Interviewer: The target is a DUF4326 domain-containing protein from Enterobacterales: MNNLLVIYHEDFLCYEKLKRKIKNITINMDDFKITTTHDKRGILLRLSTEITFELNIVKEVNLNDISHSIIFNCFNEYDEIITEIKEKNIPIRIINLKLAKAINIKGTTFGKGSSETYEYIGRGSKWGNPYSMYENGDDRDEVIRKFKYDFDFDKFLNVKKEDFIHLKGKKLGCFCNPQACHGDVIADYLNSLDDGE

The starting minibinder is: SDDIDIDADDRNGRIRVRRIRARGDNRMIRRVDVVLANGDEEIVEFSSPDIDERRIDPPLTGPKDVVEVVVELFSGRRRRFRFDEDQRRRR

Co-folded model of the target and the binder:
Amino acid sequence: MNNLLVIYHEDFLCYEKLKRKIKNITINMDDFKITTTHDKRGILLRLSTEITFELNIVKEVNLNDISHSIIFNCFNEYDEIITEIKEKNIPIRIINLKLAKAINIKGTTFGKGSSETYEYIGRGSKWGNPYSMYENGDDRDEVIRKFKYDFDFDKFLNVKKEDFIHLKGKKLGCFCNPQACHGDVIADYLNSLDDGE
Amino acid sequence: SDDIDIDADDRNGRIRVRRIRARGDNRMIRRVDVVLANGDEEIVEFSSPDIDERRIDPPLTGPKDVVEVVVELFSGRRRRFRFDEDQRRRR
């Protein structure tokens, strides 16, 4: 019986794309089970209700039990496990996804511009958060929640939710305090979209 | 006789790769990189040359828009297949 190690980056939010990739990869397998290190989005559990397989969630993977591996990779975060899989002579399929990611550009060479791979989304841009922690006593969570409400319900005056699709797969730069920012709201939306590939 | 063949077809402007085959003394496939039109990349990698004559399984089938395939053999030999203007015509 095939035991597939399937790991997906938690920023990969598109269930239909993951399902399509796994169905295509396993099309010639009679029986298999899936082992993973997390299912924080519940998408492998959901998949197990649509495709028959046993799902095993483990804290540490015993690679001696693994016959095949599938890594939904982004941001170069899986190099160590990929190396270990290769050293064990386990076949590997790596799907490198172009996901959006909010980044803090303080102290970097990124500017307030736009390119095919980068977009400034901070103050002064049309993508900026209109809510400020410095003006109304709002904390970080509150300004982000206010932004998310306006984003979810298309309440912005000069930009529509569909305009944000142009940011798909880009680094989203801002000078947000070092933690969460409105760019995370934008990235989550973009990373949930099904592009049909 | 160091030859790498790719079997692909054009279905309504989308390139489907069906099979990749290597022949000759360098016939052991180490890695296949597939680049899609949306910028995503799929990599199939083998850590052992014992599977050098097999088709790539699981297959790279499905409604994909493939723009480039790079095949690398364990010998280090590489071959690039691009499916743009000219190569789409001849797939």

Designer: All structures and effects on binding here are computed predictions, not measurements.

Interviewer: The first edit is Arg14→Asn, at a binder residue that forms a salt bridge with target Glu197. What happens?

Designer: It is predicted to be harmless, with no gain either. Asn14 has no lasting contact, while binder Lys64 now rests against Glu197. The bridge seems dispensable, and the starting design remains the current lead.

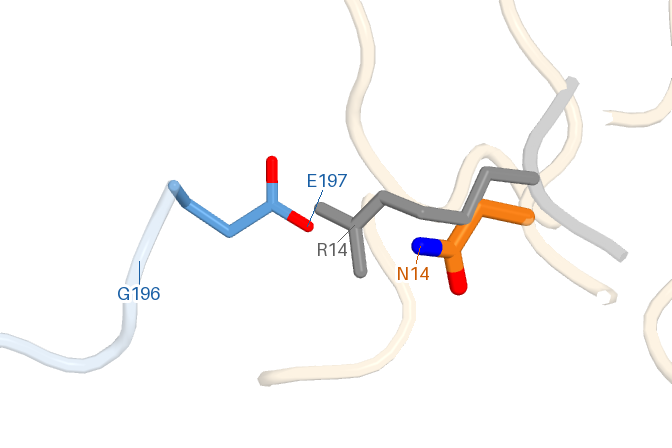
Arg14→Asn near target Gly196 and Glu197, with the old side chain gray, the new one orange and target residues blue. Only one of the repeated predictions is pictured each time, with dashes for its possible hydrogen bonds; the text counts only contacts that most of the models share.

Interviewer: Binder Leu36 lies against that same glutamate. What about Leu36→His?

Designer: That is expected to reduce affinity. His36 still touches target Glu197, and binder Ser47 gains a hydrogen bond to target Asn89, so the contacts don't explain the loss.

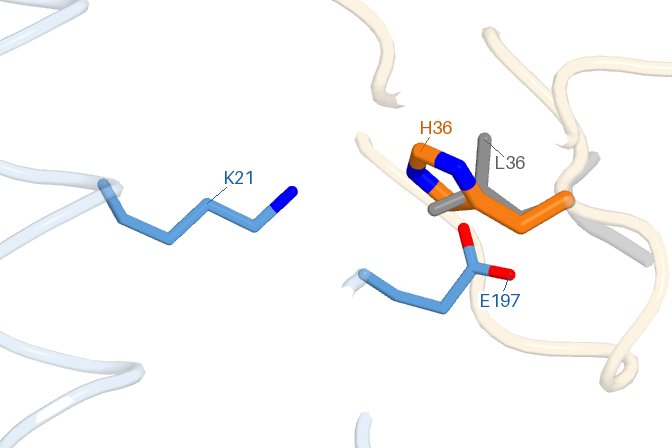
Leu36→His with target Lys21 and Glu197.

Interviewer: In a binder loop, Asn38 hydrogen-bonds to target Asp195 and touches Glu197. How does Asn38→Glu fare?

Designer: The predicted effect is strongly negative, and the binder can't be placed reliably. Glutamate probably suffers from bringing negative charge beside two acidic residues while giving up the amide's hydrogen-bond donor.

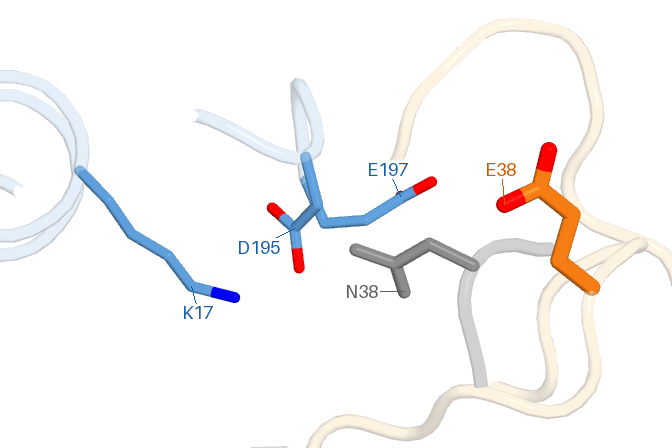
Asn38→Glu with target Lys17, Asp195 and Glu197.

Interviewer: On the binder's fourth strand, Glu42 forms salt bridges with target Lys21 and Arg93 and leans on Ile95. And Glu42→Asp?

Designer: That design is far less likely to bind, by the model, and has no dependable bound structure. Aspartate keeps the charge but is one methylene shorter, which suggests that reach matters here.

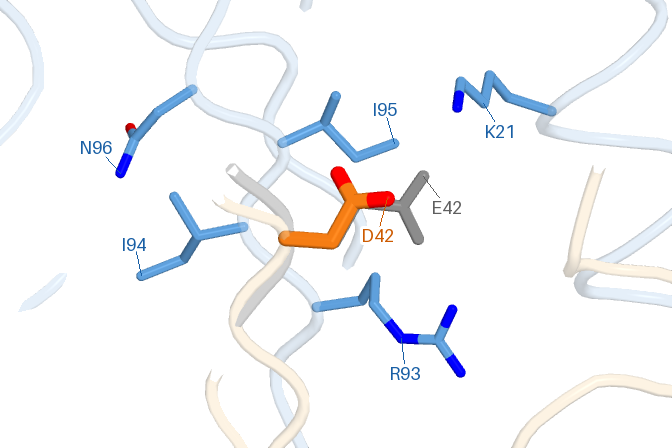
Glu42→Asp, overlaid on the current lead's pose, with target Lys21, Arg93 and Ile95.

Interviewer: Binder Glu45 has a salt bridge to target Lys86 and a backbone hydrogen bond with Ile92. What does Glu45→Leu do?

Designer: It is predicted to be harmful. The binder shifts, and Leu45 meets target Asn89 and Pro91 instead. Binder Asn38 also switches its hydrogen bond from target Asp195 to Glu197. The glutamate may help hold the strand in position.

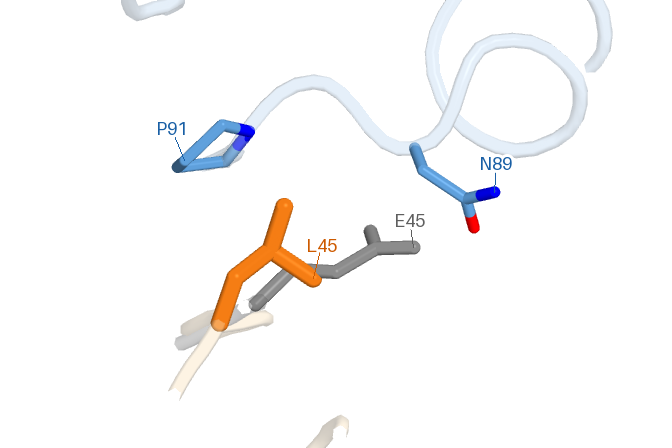
Glu45→Leu with target Asn89 and Pro91, the earlier binder overlaid on the new pose.

Interviewer: Back at the binder's hydrogen bond to target Asp195, what about Asn38→Leu?

Designer: Affinity is expected to fall sharply, and no trustworthy arrangement emerges. Leucine is uncharged, so repulsion can't explain both edits at this position. Their shared problem is probably the missing amide.

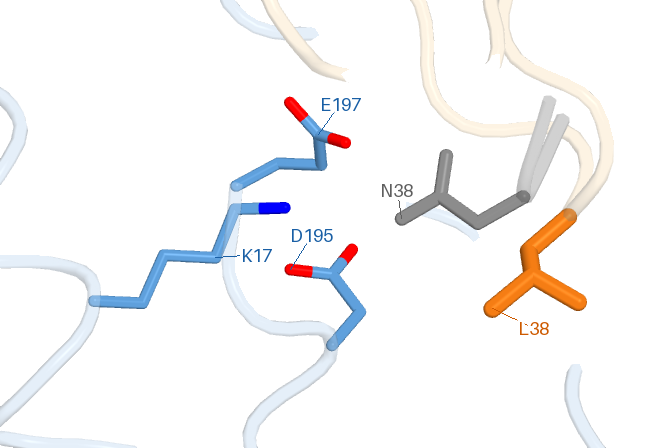
Asn38→Leu with target Lys17, Asp195 and Glu197.

Interviewer: Binder Glu41 pairs backbones with target Asn96 and also hydrogen-bonds to it separately. How about Glu41→Val?

Designer: The edit is predicted to be very harmful, leaving the binder's position uncertain. Valine generally suits strands, so the likelier cause is that its short, nonpolar side chain can't hydrogen-bond to Asn96.

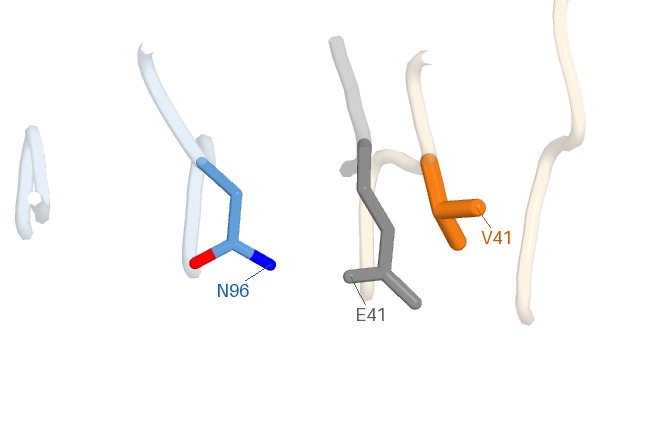
Glu41→Val with target Asn96.

Interviewer: Binder Asp40 forms a salt bridge with target Lys17, touches Leu97 and hydrogen-bonds to the Lys98 backbone, close to the like-charged Asp195. What comes of Asp40→Arg?

Designer: By the model, binding becomes much less likely, with no convincing complex. Arginine could in principle attract Asp195, but placing a bulky positive group by Lys17 presumably costs more.

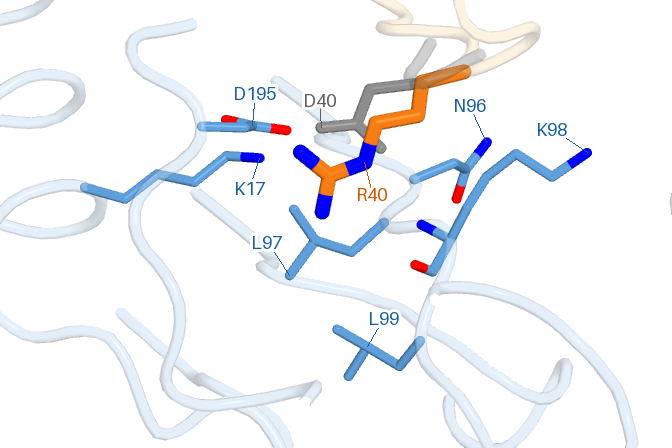
Asp40→Arg, overlaid on the current lead's pose, with target Lys17, Leu97, Lys98 and Asp195.

Interviewer: Next door, binder Gly39 only grazes target Lys98. And Gly39→Tyr?

Designer: Its predicted effect is very negative, and the docking is unresolved. So faint a contact explains little. Glycine may permit a backbone turn into the strand, or there may be no room for a ring.

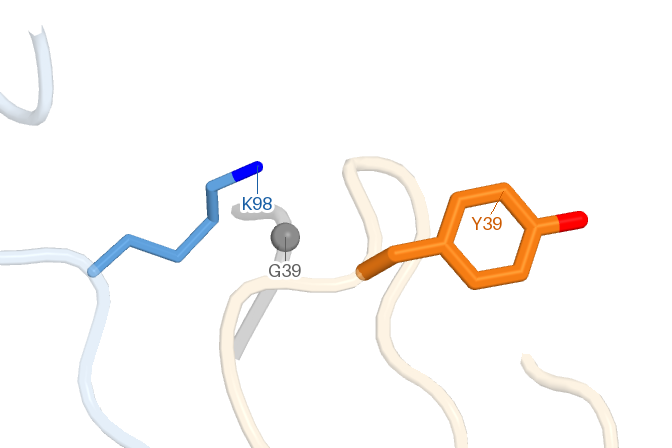
Gly39→Tyr, overlaid on the current lead's pose, with target Lys98.

Interviewer: What about Asp40→Glu, at the binder's salt bridge to target Lys17?

Designer: This is expected to enhance affinity greatly, and the design becomes the current lead. Glu40 keeps the aspartate's contacts, still near target Asp195, and also settles against Lys98. Elsewhere, binder Glu42, Arg55 and Pro63 gain packing with target Lys21, Met29 and Arg20, respectively. The extra methylene probably lets the acid reach its partners while the surfaces fit more closely.

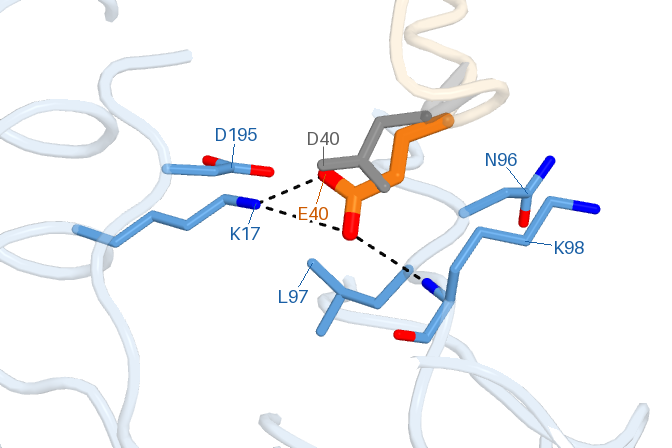
Asp40→Glu with target Lys17, Leu97, Lys98 and Asp195.

Interviewer: With Glu40 carried forward, binder Glu42 still bridges target Lys21 and Arg93 beside Ile95. What does Glu42→Trp give?

Designer: A design far less likely to bind, by the model, with no clear placement. Tryptophan is bulky and uncharged. Taken with the aspartate result, this suggests the site needs both glutamate's charge and its length.

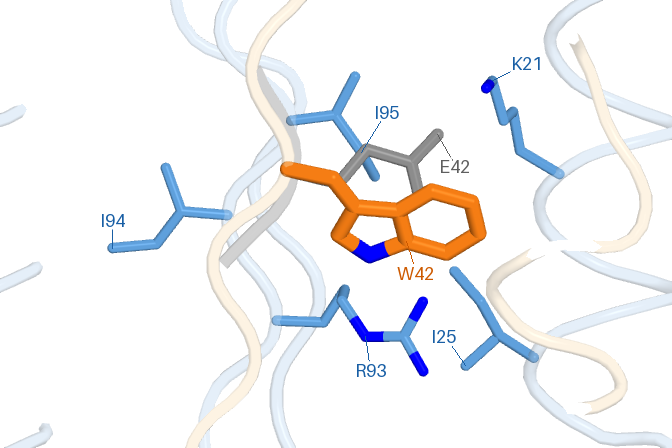
Glu42→Trp, overlaid on the current lead's pose, with target Lys21, Arg93 and Ile95.

Interviewer: And Glu40→Tyr, where the binder meets target Lys17, Leu97 and Lys98?

Designer: It is predicted to be severely harmful, and the bound geometry is unreliable. Tyrosine offers surface for packing but can't form the salt bridge. As with arginine, losing the acid seems costly.

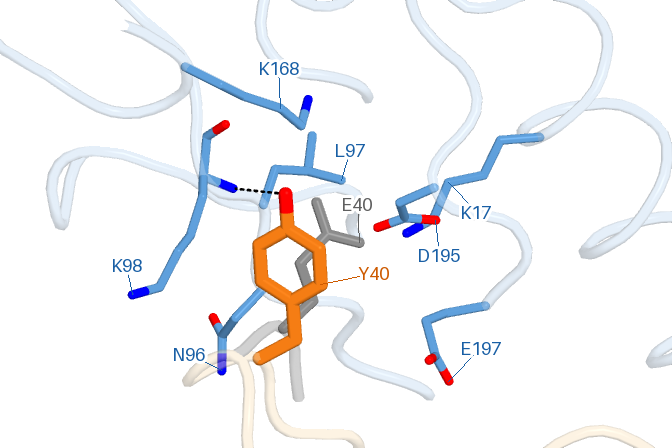
Glu40→Tyr with target Lys17, Leu97, Lys98 and Asp195.

Interviewer: Binder Ser47, in a loop, touches target Asn89 and hydrogen-bonds to its backbone. How does Ser47→Leu turn out?

Designer: The predicted effect is negative. Leu47 lies against target Lys86 and Asn89, but the hydrogen bond goes, as does binder Arg55's contact with target Met29. The added bulk apparently doesn't compensate for the hydroxyl.

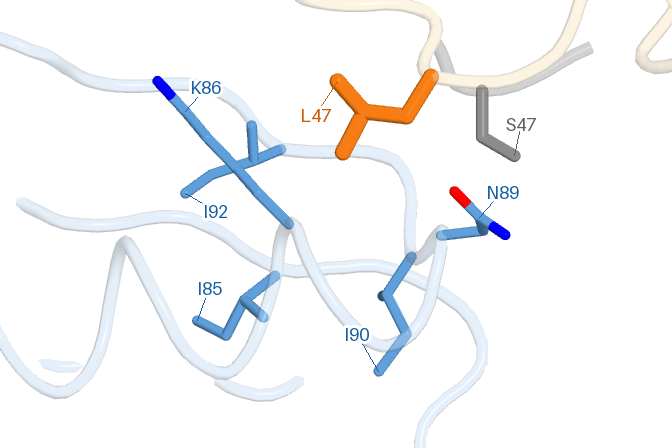
Ser47→Leu with target Lys86 and Asn89.

Interviewer: Binder Ile43 pairs its backbone with target Ile94. What about Ile43→Ser?

Designer: Expected affinity is about the same, so the current lead keeps isoleucine. The backbone bond survives, which probably explains the tolerance. Other contacts trade off: binder Asp57 picks up target Ile25, for example, while binder Glu41 loses its additional hydrogen bond to target Asn96.

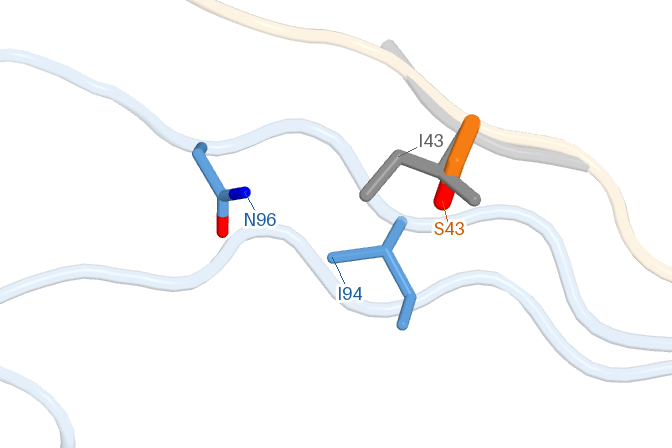
Ile43→Ser with target Ile94 and Asn96.

Interviewer: Away from that strand, binder Pro59 just brushes target Arg93. What does Pro59→Phe do?

Designer: It is predicted to be helpful, and joins Glu40 in the current lead. Phe59 nestles among target Ile25, Met29, His68, Ile70, Pro91, Ile92 and Arg93, and its backbone hydrogen-bonds to Arg93. The ring likely fills a largely hydrophobic pocket that proline leaves open, outweighing losses such as binder Arg14's salt bridge.

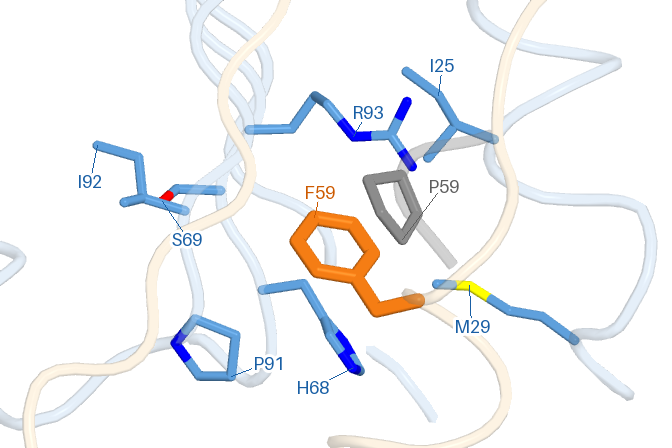
Pro59→Phe with target Ile25, Met29, His68, Pro91 and Arg93, the earlier binder overlaid on the new pose.

Interviewer: Binder Lys64 now hydrogen-bonds to the backbone of target Gly196 and sits near the like-charged Arg20. And Lys64→Glu?

Designer: The predicted effect is neutral, so lysine stays. Glu64 hydrogen-bonds to target Asn24 without forming a salt bridge to Arg20. Binder Arg14 takes over the Gly196 bond, and binder Glu41 loses its additional bond to target Asn96. The gains and losses may cancel.

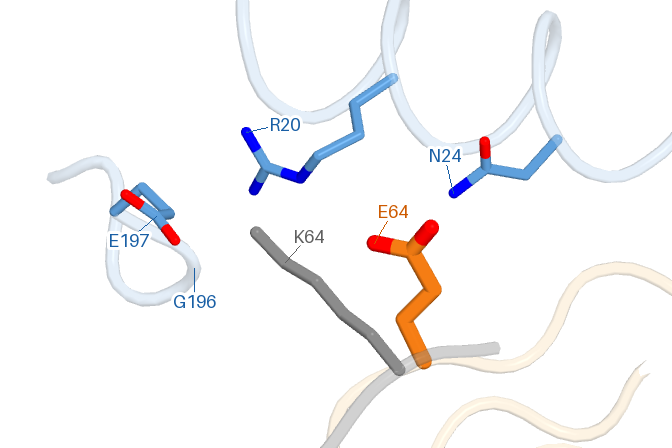
Lys64→Glu with target Arg20, Asn24, Gly196 and Glu197.

Interviewer: Which design ranks best overall?

Designer: The one carrying Asp40→Glu and Pro59→Phe, which the model places confidently and finds far more likely to bind than the start: SDDIDIDADDRNGRIRVRRIRARGDNRMIRRVDVVLANGEEEIVEFSSPDIDERRIDPFLTGPKDVVEVVVELFSGRRRRFRFDEDQRRRR

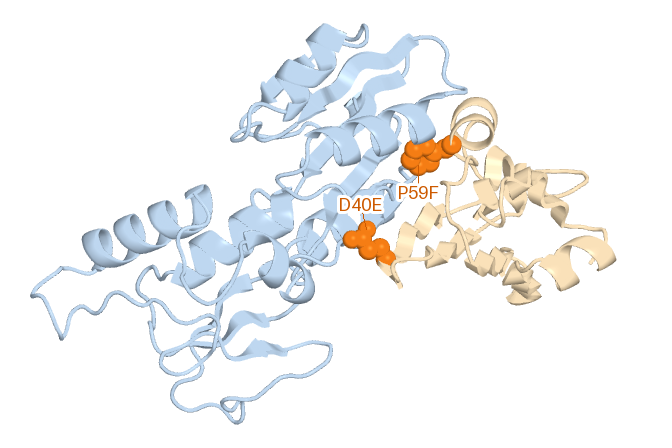
The final complex, with the target pale blue, the binder pale orange, and the Glu40 and Phe59 side chains as orange spheres.

Interviewer: What does this target want from a binder?

Designer: The predictions favor an acidic strand whose backbone pairs with target Ile92, Ile94 and Asn96. Glutamate is preferred at binder position 40 for target Lys17, at 41 for Asn96, at 42 for Lys21 and Arg93, and at 45 for Lys86. Around that strand, they favor binder Asn38 as a donor to target Asp195, glycine at 39, Ser47 over leucine, and Leu36 over histidine. Phenylalanine at 59 adds a hydrophobic anchor by target Ile25 and Met29.

They argue against shortening the acids at binder positions 40 and 42, swapping the strand's acids for nonpolar or aromatic side chains, and reversing the charge at 40. Binder positions 14, 43 and 64 look more forgiving, though each rests on a single edit.